# Shaping a nanobody against a bacterial cytochrome c

The starting design is a 126-residue nanobody (VHH) with no reliably predicted position on its target, cytochrome c from Gammaproteobacteria. All structures and binding effects here are computed, and only experiments could confirm them.

Target sequence: MPYKSKILWIFCSLHWTAVSGSAENNGEQLFLENCAECHQVDGKGIPNIYPALAGNELVQASGEDVALVLIIGRGEMPSFDGAISSEEMASIINYVRNSFGNKGESITGKSIESLQ

Starting design: QVQLVESGGGLVQAGGSLRLSCAASGRNFRYYAMGWFRQAQGKEREFVATILASGRATYYTNSVKGRFTISRDDATNTVYLQMNSLKPEDTAIYYCAAVRIGDLGYPDDEEDFDYWGQGTQVTVSS

Co-folded model of the target and the binder:
């Protein structure tokens, strides 16, 4: 079963060198690093496997409830408690809640700390 | 494991108000979405309202919007349903329900909830 992972490595390396983010908890970059493997880059997930974030009612309704999902984890989705900081969670959540056609109010790392 | 006990039901005249309470026992109440359902005699149990674990997001069936308000108090592990402008068609057994948050959607169907109370009767006379 030969896989050409070297070709993928070369393209991924070039993509990484071309990508630049801000020093201020770049939510898009954090999403790509921690979430996109399952939820996909476009937030559409994989039907019947990984739920869509695009157009998601919970995602748009409450940043705190999204934070609780990240803190607790569920099923195939791991708990991120202790793996990423509350400020990083806030950056990811704010990115997700305002991307993929979603609209949501910003949440702070401090608000997430109070849920932990 | 969560146990739910409803209270506050009774007989009330049309146009009146009642406040239902649901006392939850068990650990980590703050991790649960809570809901209210109702079942009129001879009918299927229907969704009324849900409140997510944070308490910041609520959802209502259309027939109760503007009249009913769901709320929660995590300090007392209690969920409330404030029912105003009651109508005879609101007559039903009202059930409290709970499910651990984790699905990326509003729980608004019977199969979305894992834990159920015994129900409390609300009767609205004309």
């Amino acid at each position: 079963m030969p896989y050409k992972s070297k070709i993928l490595w070369i393209f991924c390396s070039l993509h990484w060198t071309a990508v630049s983010g801000s020093a201020e908890n770049n939510g898009e970059q954090l999403f790509l690093e921690n979430c996109a493997e399952c939820h996909q880059v476009d937030g559409k997930g994989i039907p019947n496997i990984y739920p869509a974030l695009a157009g998601n009612e919970l995602v748009q309704a409450s940043g705190e409830d999204v934070a609780l999902v990240l803190i607790i984890g569920r099923g195939e989705m791991p708990s991120f408690d202790g793996a990423i900081s509350s400020e990083e969670m806030a950056s990811i959540i704010n990115y997700v809640r305002n991307s993929f056609g979603n609209k949501g109010e910003s949440i702070t790392g401090k608000s997430i700390e109070s849920l932990q | 494991q969560v146990q739910l006990v409803e209270s506050g039901g009774g007989l009330v005249q049309a146009g009146g108000s009642l406040r239902l309470s649901c006392a939850a026992s068990g650990r980590n109440f703050r991790y649960y979405a809570m809901g209210w359902f109702r079942q009129a005699q001879g009918k299927e149990r229907e969704f009324v309202a849900t409140i997510l674990a944070s308490g910041r997001a609520t959802y209502y069936t259309n027939s109760v919007k503007g009249r009913f308000t769901i709320s929660r108090d995590d300090a007392t592990n209690t969920v409330y349903l404030q029912m105003n402008s009651l109508k005879p068609e609101d007559t039903a057994i009202y059930y409290c329900a709970a499910v651990r948050i984790g699905d990326l959607g509003y729980p608004d169907d019977e199969e979305d909830f894992d834990y159920w109370g015994q129900g409390t009767q609300v009767t609205v006379s004309s």

Residues are numbered sequentially along each chain, without an antibody numbering scheme. Each round mutates the working design, the best nanobody so far, and is judged against it.

## The three binding loops and the target's helices

Q: In round 1, is the Y31R/G102R variant predicted to bind more strongly?

A: No, it is predicted to bind more weakly. With these arginines in CDR1 and CDR3, the nanobody still has no settled position, so no contacts explain the decline. The starting design stays.

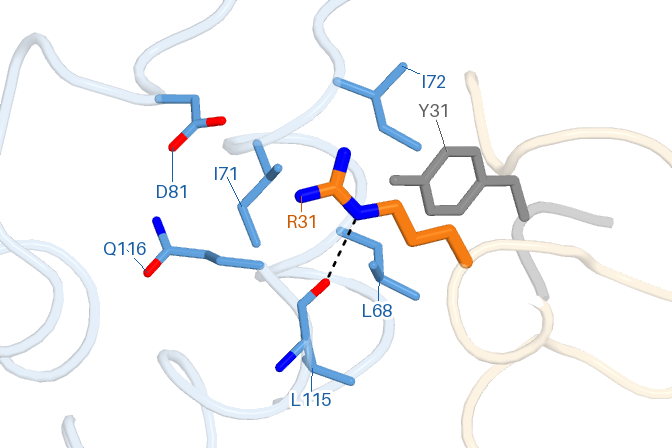
Y31R near target L68, I72 and L115, with the old side chain gray, the new one orange and target residues blue. Each close-up shows one of several predicted models, with close polar atoms joined by dashes; only those that persist from model to model count as bonds in the text.

Q: In round 2, is predicted binding lost with Y31R and A53P?

A: No, it is gained, and the nanobody now takes a definite position. Its R31 rests against target I72 and hydrogen-bonds to the backbone of target L115, while P53 in CDR2 meets target L68. Proline may both stiffen the loop and suit that nonpolar neighbor, though neither mutation is tested alone. Both enter the working design.

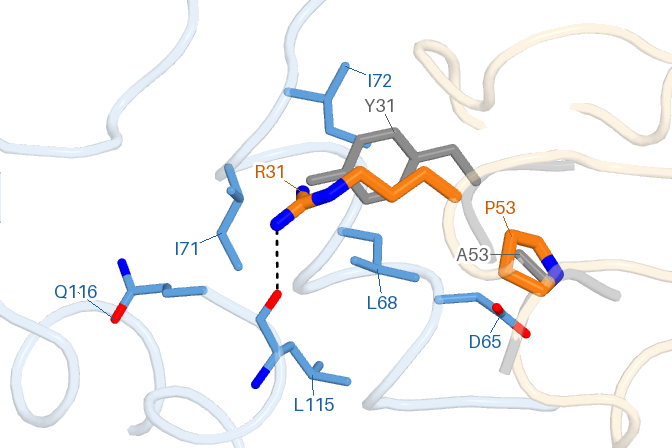
Y31R and A53P with target L68, I72 and L115.

Q: In round 3, is Y106I expected to enhance binding?

A: Yes, by a large margin. In CDR3, tyrosine touches target L58, whereas isoleucine lies against both E57 and L58. Binder L104 also gains target V59, while binder I101 leaves target D65. The smaller, branched side chain probably seats the loop better against this helix. I106 is kept.

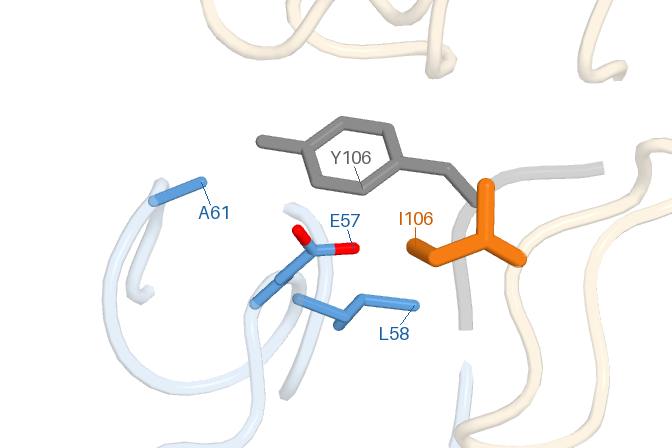
Y106I with target E57, L58 and A61.

Q: In round 4, does the P53R/L104M variant gain or lose predicted affinity?

A: It loses a great deal and can no longer be placed reliably. In the working design, P53 covers target L68, and L104 touches target V59 and V69 while its backbone bonds to target N56. A long, charged arginine seems a poor partner for leucine, but methionine may share the blame. Neither is kept.

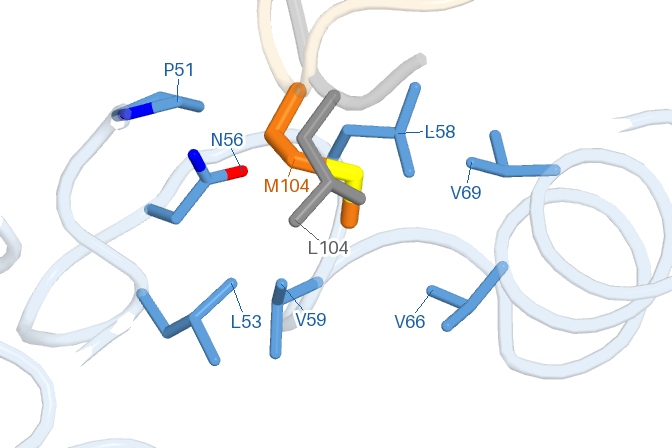
L104M with target N56, V59 and V69.

Q: In round 5, do P53L and S54G raise, lower or preserve predicted binding?

A: They lower it sharply, leaving no dependable pose, and are dropped. Binder S54 normally leans on target E64 and hydrogen-bonds to target D65 through both backbone and side chain. Glycine removes the hydroxyl, and replacing the proline beside target L68 may loosen CDR2 further.

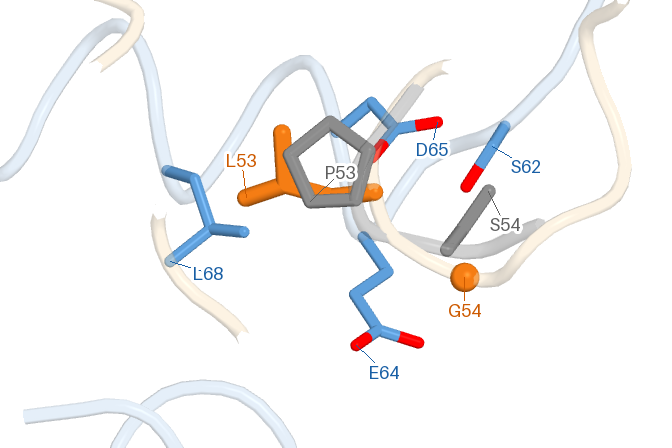
P53L and S54G laid onto the earlier design's pose, with target E64, D65 and L68.

## CDR3 and the target loop around R74

Q: In round 6, is the R100L/D103R variant predicted to bind more strongly?

A: Yes, it is. Binder position 100 trades a backbone hydrogen bond to target R74 for nonpolar contact with target I72. Binder D103 only grazes the target, while R103 lies against target R74 despite their like charges. Binder I101 and L104 lose contact with target V69 and V59, respectively. The new packing may outweigh these costs, and both mutations are carried forward.

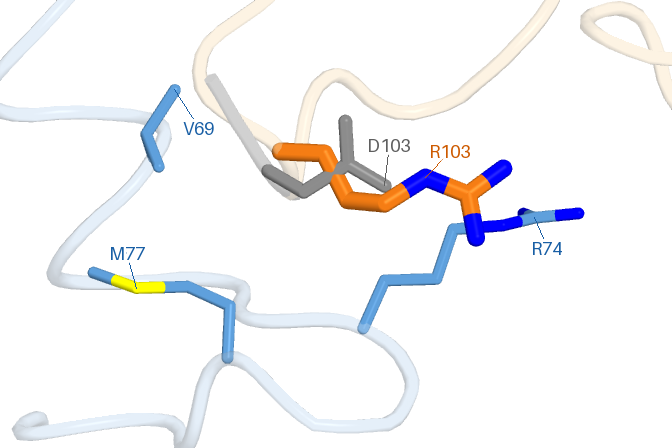
D103R with target V69, R74 and M77.

Q: In round 7, is predicted binding lost with R30M and G102Q?

A: Yes, it declines. Binder M30 meets target L115, which arginine only brushes, and Q102 touches target I72 and R74 and bonds to the target's G73 backbone. However, target R74 loses its backbone-to-backbone hydrogen bond with binder G102, its contact with R103 and its salt bridge with D114. That seems to outweigh the gains, including a salt bridge from binder R56 to target E64. The working design stands.

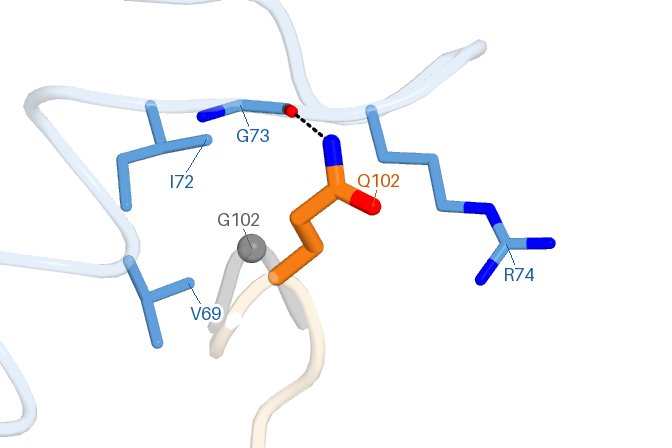
G102Q with target I72, G73 and R74.

Q: In round 8, are R31N and L104Y expected to enhance binding?

A: No, they greatly reduce predicted binding. Binder N31 keeps target I72 but loses the bond to target L115. Binder Y104 exchanges target V69 for H39, P51 and M77. Its bulk may displace CDR3, since binder I101 leaves target L58 and G102 loses its bond to target R74. Both mutations are discarded.

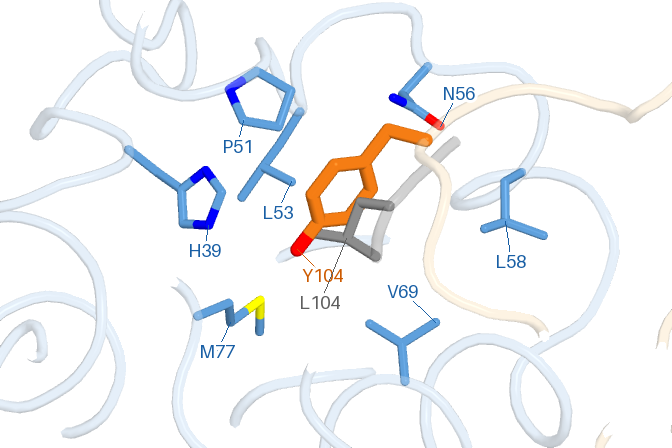
L104Y with target H39, P51, V69 and M77.

Q: In round 9, does the R56N/R103E variant gain or lose predicted affinity?

A: Neither; it is about unchanged. Binder E103 stays against target R74 and replaces a like-charge pairing with a salt bridge, while binder N56 retains only a glancing contact with target S62. The effects may cancel, or both may be small. The working design keeps its arginines.

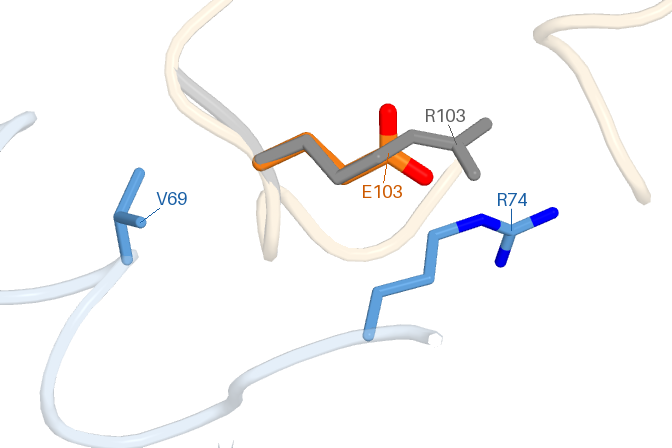
R103E with target V69 and R74.

Q: In round 10, do V99L and G102R raise, lower or preserve predicted binding?

A: They lower it greatly. Binder V99 skims target R74, and L99 makes no lasting contact. Binder R102 touches that arginine, but glycine's backbone bond and the salt bridge from binder D114 disappear. Side-chain contact seems a poor substitute for these polar links, and neither mutation is kept.

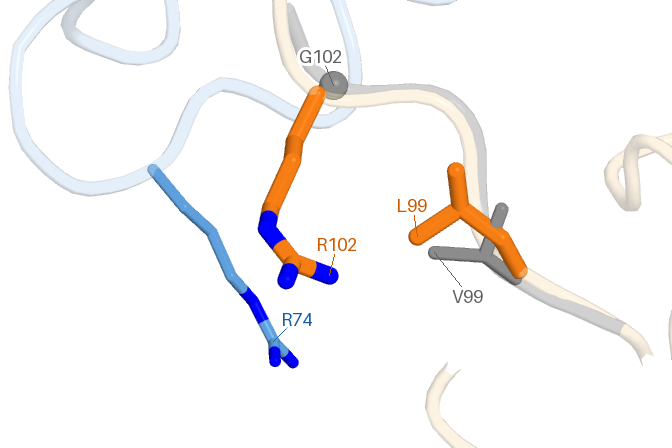
G102R and V99L near target R74, with the old binder laid onto the new pose.

## CDR2 and the target surface around D65

Q: In round 11, is the L52H/D114Q variant predicted to bind more strongly?

A: No, it is predicted to bind far more weakly, with no clear placement. Histidine puts a polar ring where binder L52 rests on target L58 and D65, and glutamine removes the charge that pairs binder D114 with target R74. Either could be responsible, and both are dropped.

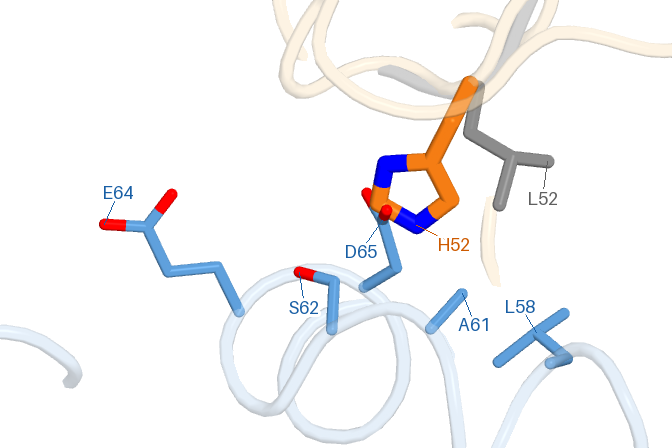
L52H laid onto the earlier design's pose, with target L58, A61 and D65.

Q: In round 12, is predicted binding lost with S54R and R56K?

A: Yes, it falls steeply, and the pose becomes uncertain. Lysine preserves the charge of binder R56, which touches target S62, while arginine replaces the small serine bonded to target D65. Although this patch is acidic, a close hydrogen-bonding fit may matter more than added positive charge. The working design is unchanged.

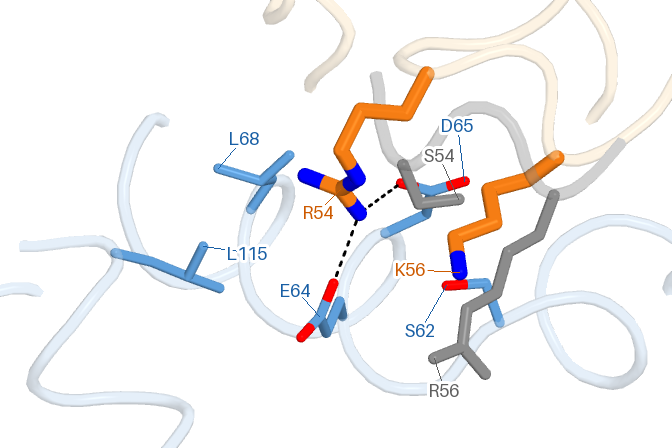
S54R and R56K with target S62, E64 and D65.

Q: In round 13, are A57S and T58S expected to enhance binding?

A: Yes, they improve predicted binding, though the contacts do not say why. Before and after, binder position 57 only brushes target A61 and position 58 has no consistent partner. Binder R56 even loses its contact with target S62. Both serines join the working design.

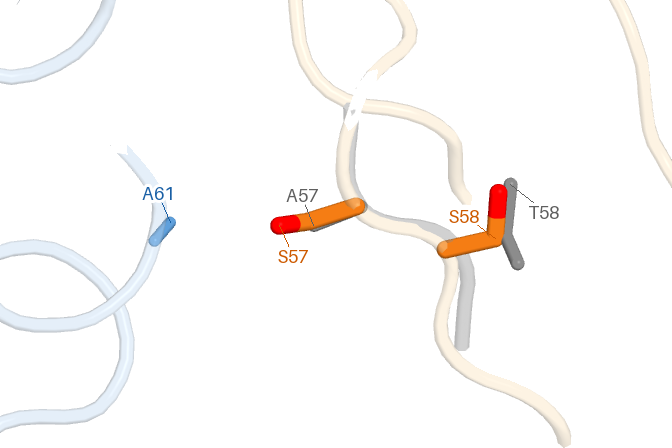
A57S and T58S with target A61.

## The target's nonpolar surface and its edges

Q: In round 14, does the R31S/I101L variant gain or lose predicted affinity?

A: Neither; it is comparable. Binder S31 gives up the bond to target L115 and most of the contact with target I72. Binder L101 keeps target L58 and adds D65 and V69, perhaps compensating. Neither mutation is adopted.

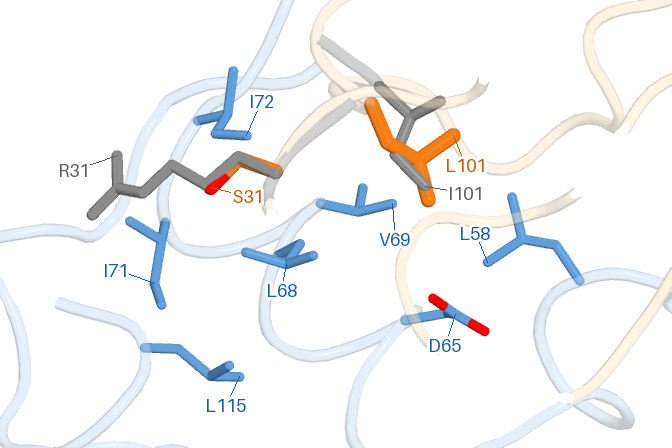
I101L and R31S with target L58, D65, V69, I72 and L115.

Q: In round 15, does G102F raise, lower or preserve predicted binding?

A: It lowers it. Phenylalanine lies against target G73 and R74, but the backbone bond to R74 disappears, as does binder R103's contact there. This lone mutation echoes the glutamine and arginine variants, suggesting that glycine lets the two backbones approach in a way larger residues prevent. G102 stays.

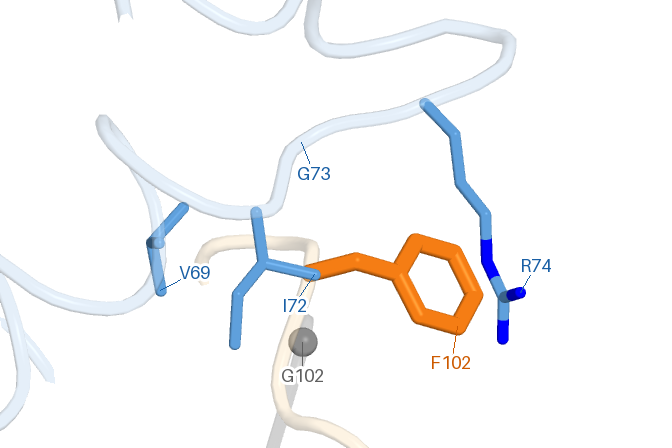
G102F with target G73 and R74.

Q: In round 16, is the R103S/L104K variant predicted to bind more strongly?

A: No, its predicted binding is much weaker. Binder S103 gains a backbone bond to target R74, but K104 loses leucine's hold on target N56 and V69. Binder G102 and D114 also lose their links to target R74. Lysine's charge may be unwelcome in leucine's nonpolar site. The pair is set aside.

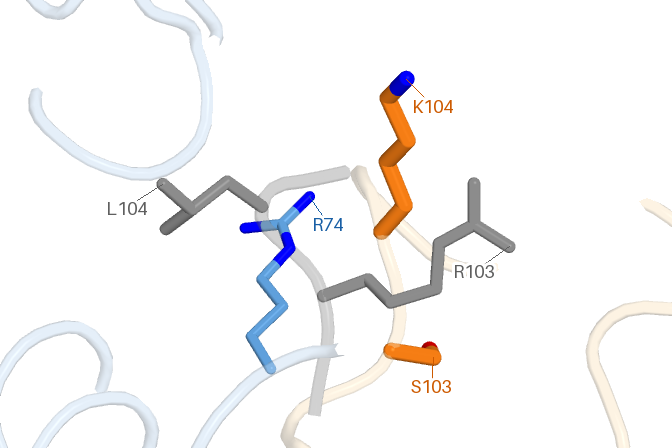
L104K and R103S near target R74, with the old binder laid onto the new pose.

Q: In round 17, is predicted binding lost with P53R and L104I?

A: Yes, it drops heavily, and no trustworthy pose remains. As in round 4, arginine replaces the binder proline that meets target L68, which makes it a suspect. Yet both rounds also alter binder L104, and isoleucine's earlier branching may fit poorly beside target V69. Neither is kept.

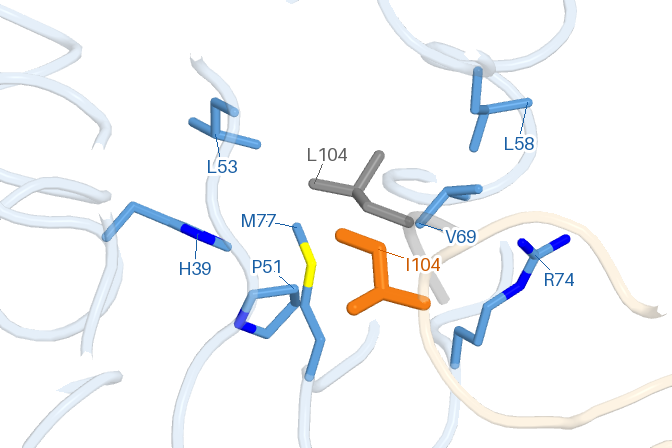
L104I with target L53, L58 and V69.

Q: In round 18, are R30H and L52F expected to enhance binding?

A: No, they reduce predicted binding. Binder position 30 remains marginal to the interface. Binder F52 keeps target D65 and spreads onto L58 and A61, while binder I106 loses target L58. The ring may compete with CDR3 for the same surface. The working design stands.

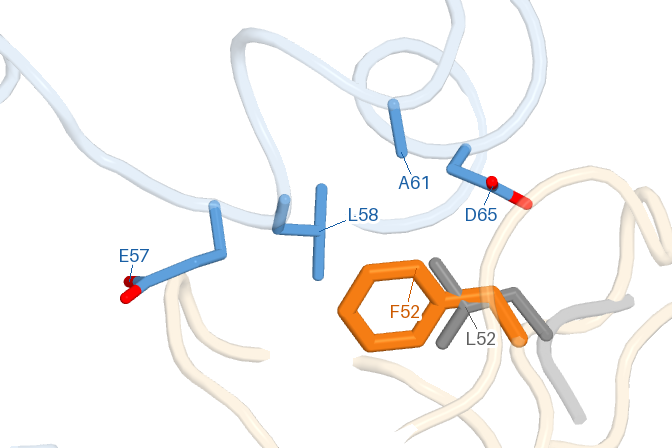
L52F with target L58, A61 and D65.

## The whole interface

The best design is the one from round 13, predicted to bind far better than the start and in a well-defined pose. It carries Y31R, A53P, A57S, T58S, R100L, D103R and Y106I.

Final design: QVQLVESGGGLVQAGGSLRLSCAASGRNFRRYAMGWFRQAQGKEREFVATILPSGRSSYYTNSVKGRFTISRDDATNTVYLQMNSLKPEDTAIYYCAAVLIGRLGIPDDEEDFDYWGQGTQVTVSS

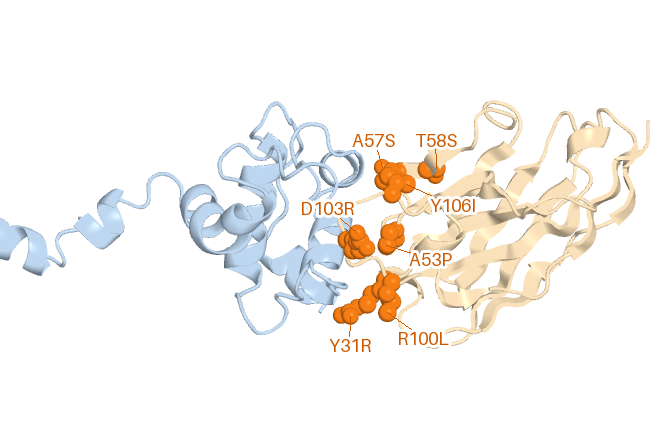
The final complex, with the target pale blue, the binder pale orange and side chains that differ from the start as orange spheres.

The predictions favor compact, nonpolar binder side chains along the target's helices: P53 on L68, L100 on I72, I101 on L58, L104 on V69, and I106 on E57 and L58. Of these, only I106 is shown to help on its own. Binder L52 rests on target D65, and binder R31 reaches target I72 and L115, although serine there is tolerated alongside I101L.

They also favor closely fitted polar links: a small hydroxyl at binder position 54 for target D65, the backbone of binder L104 for target N56, and binder G102 and an acidic D114 for target R74. Binder position 103 appears to accept either charge on a long side chain.

The predictions argue against replacing binder G102. They also disfavor, on the evidence of paired mutations, replacing P53, S54 or L104, putting a ring at position 52, or neutralizing D114. Extra side-chain contact is not expected to pay when it costs the backbone bond to target R74.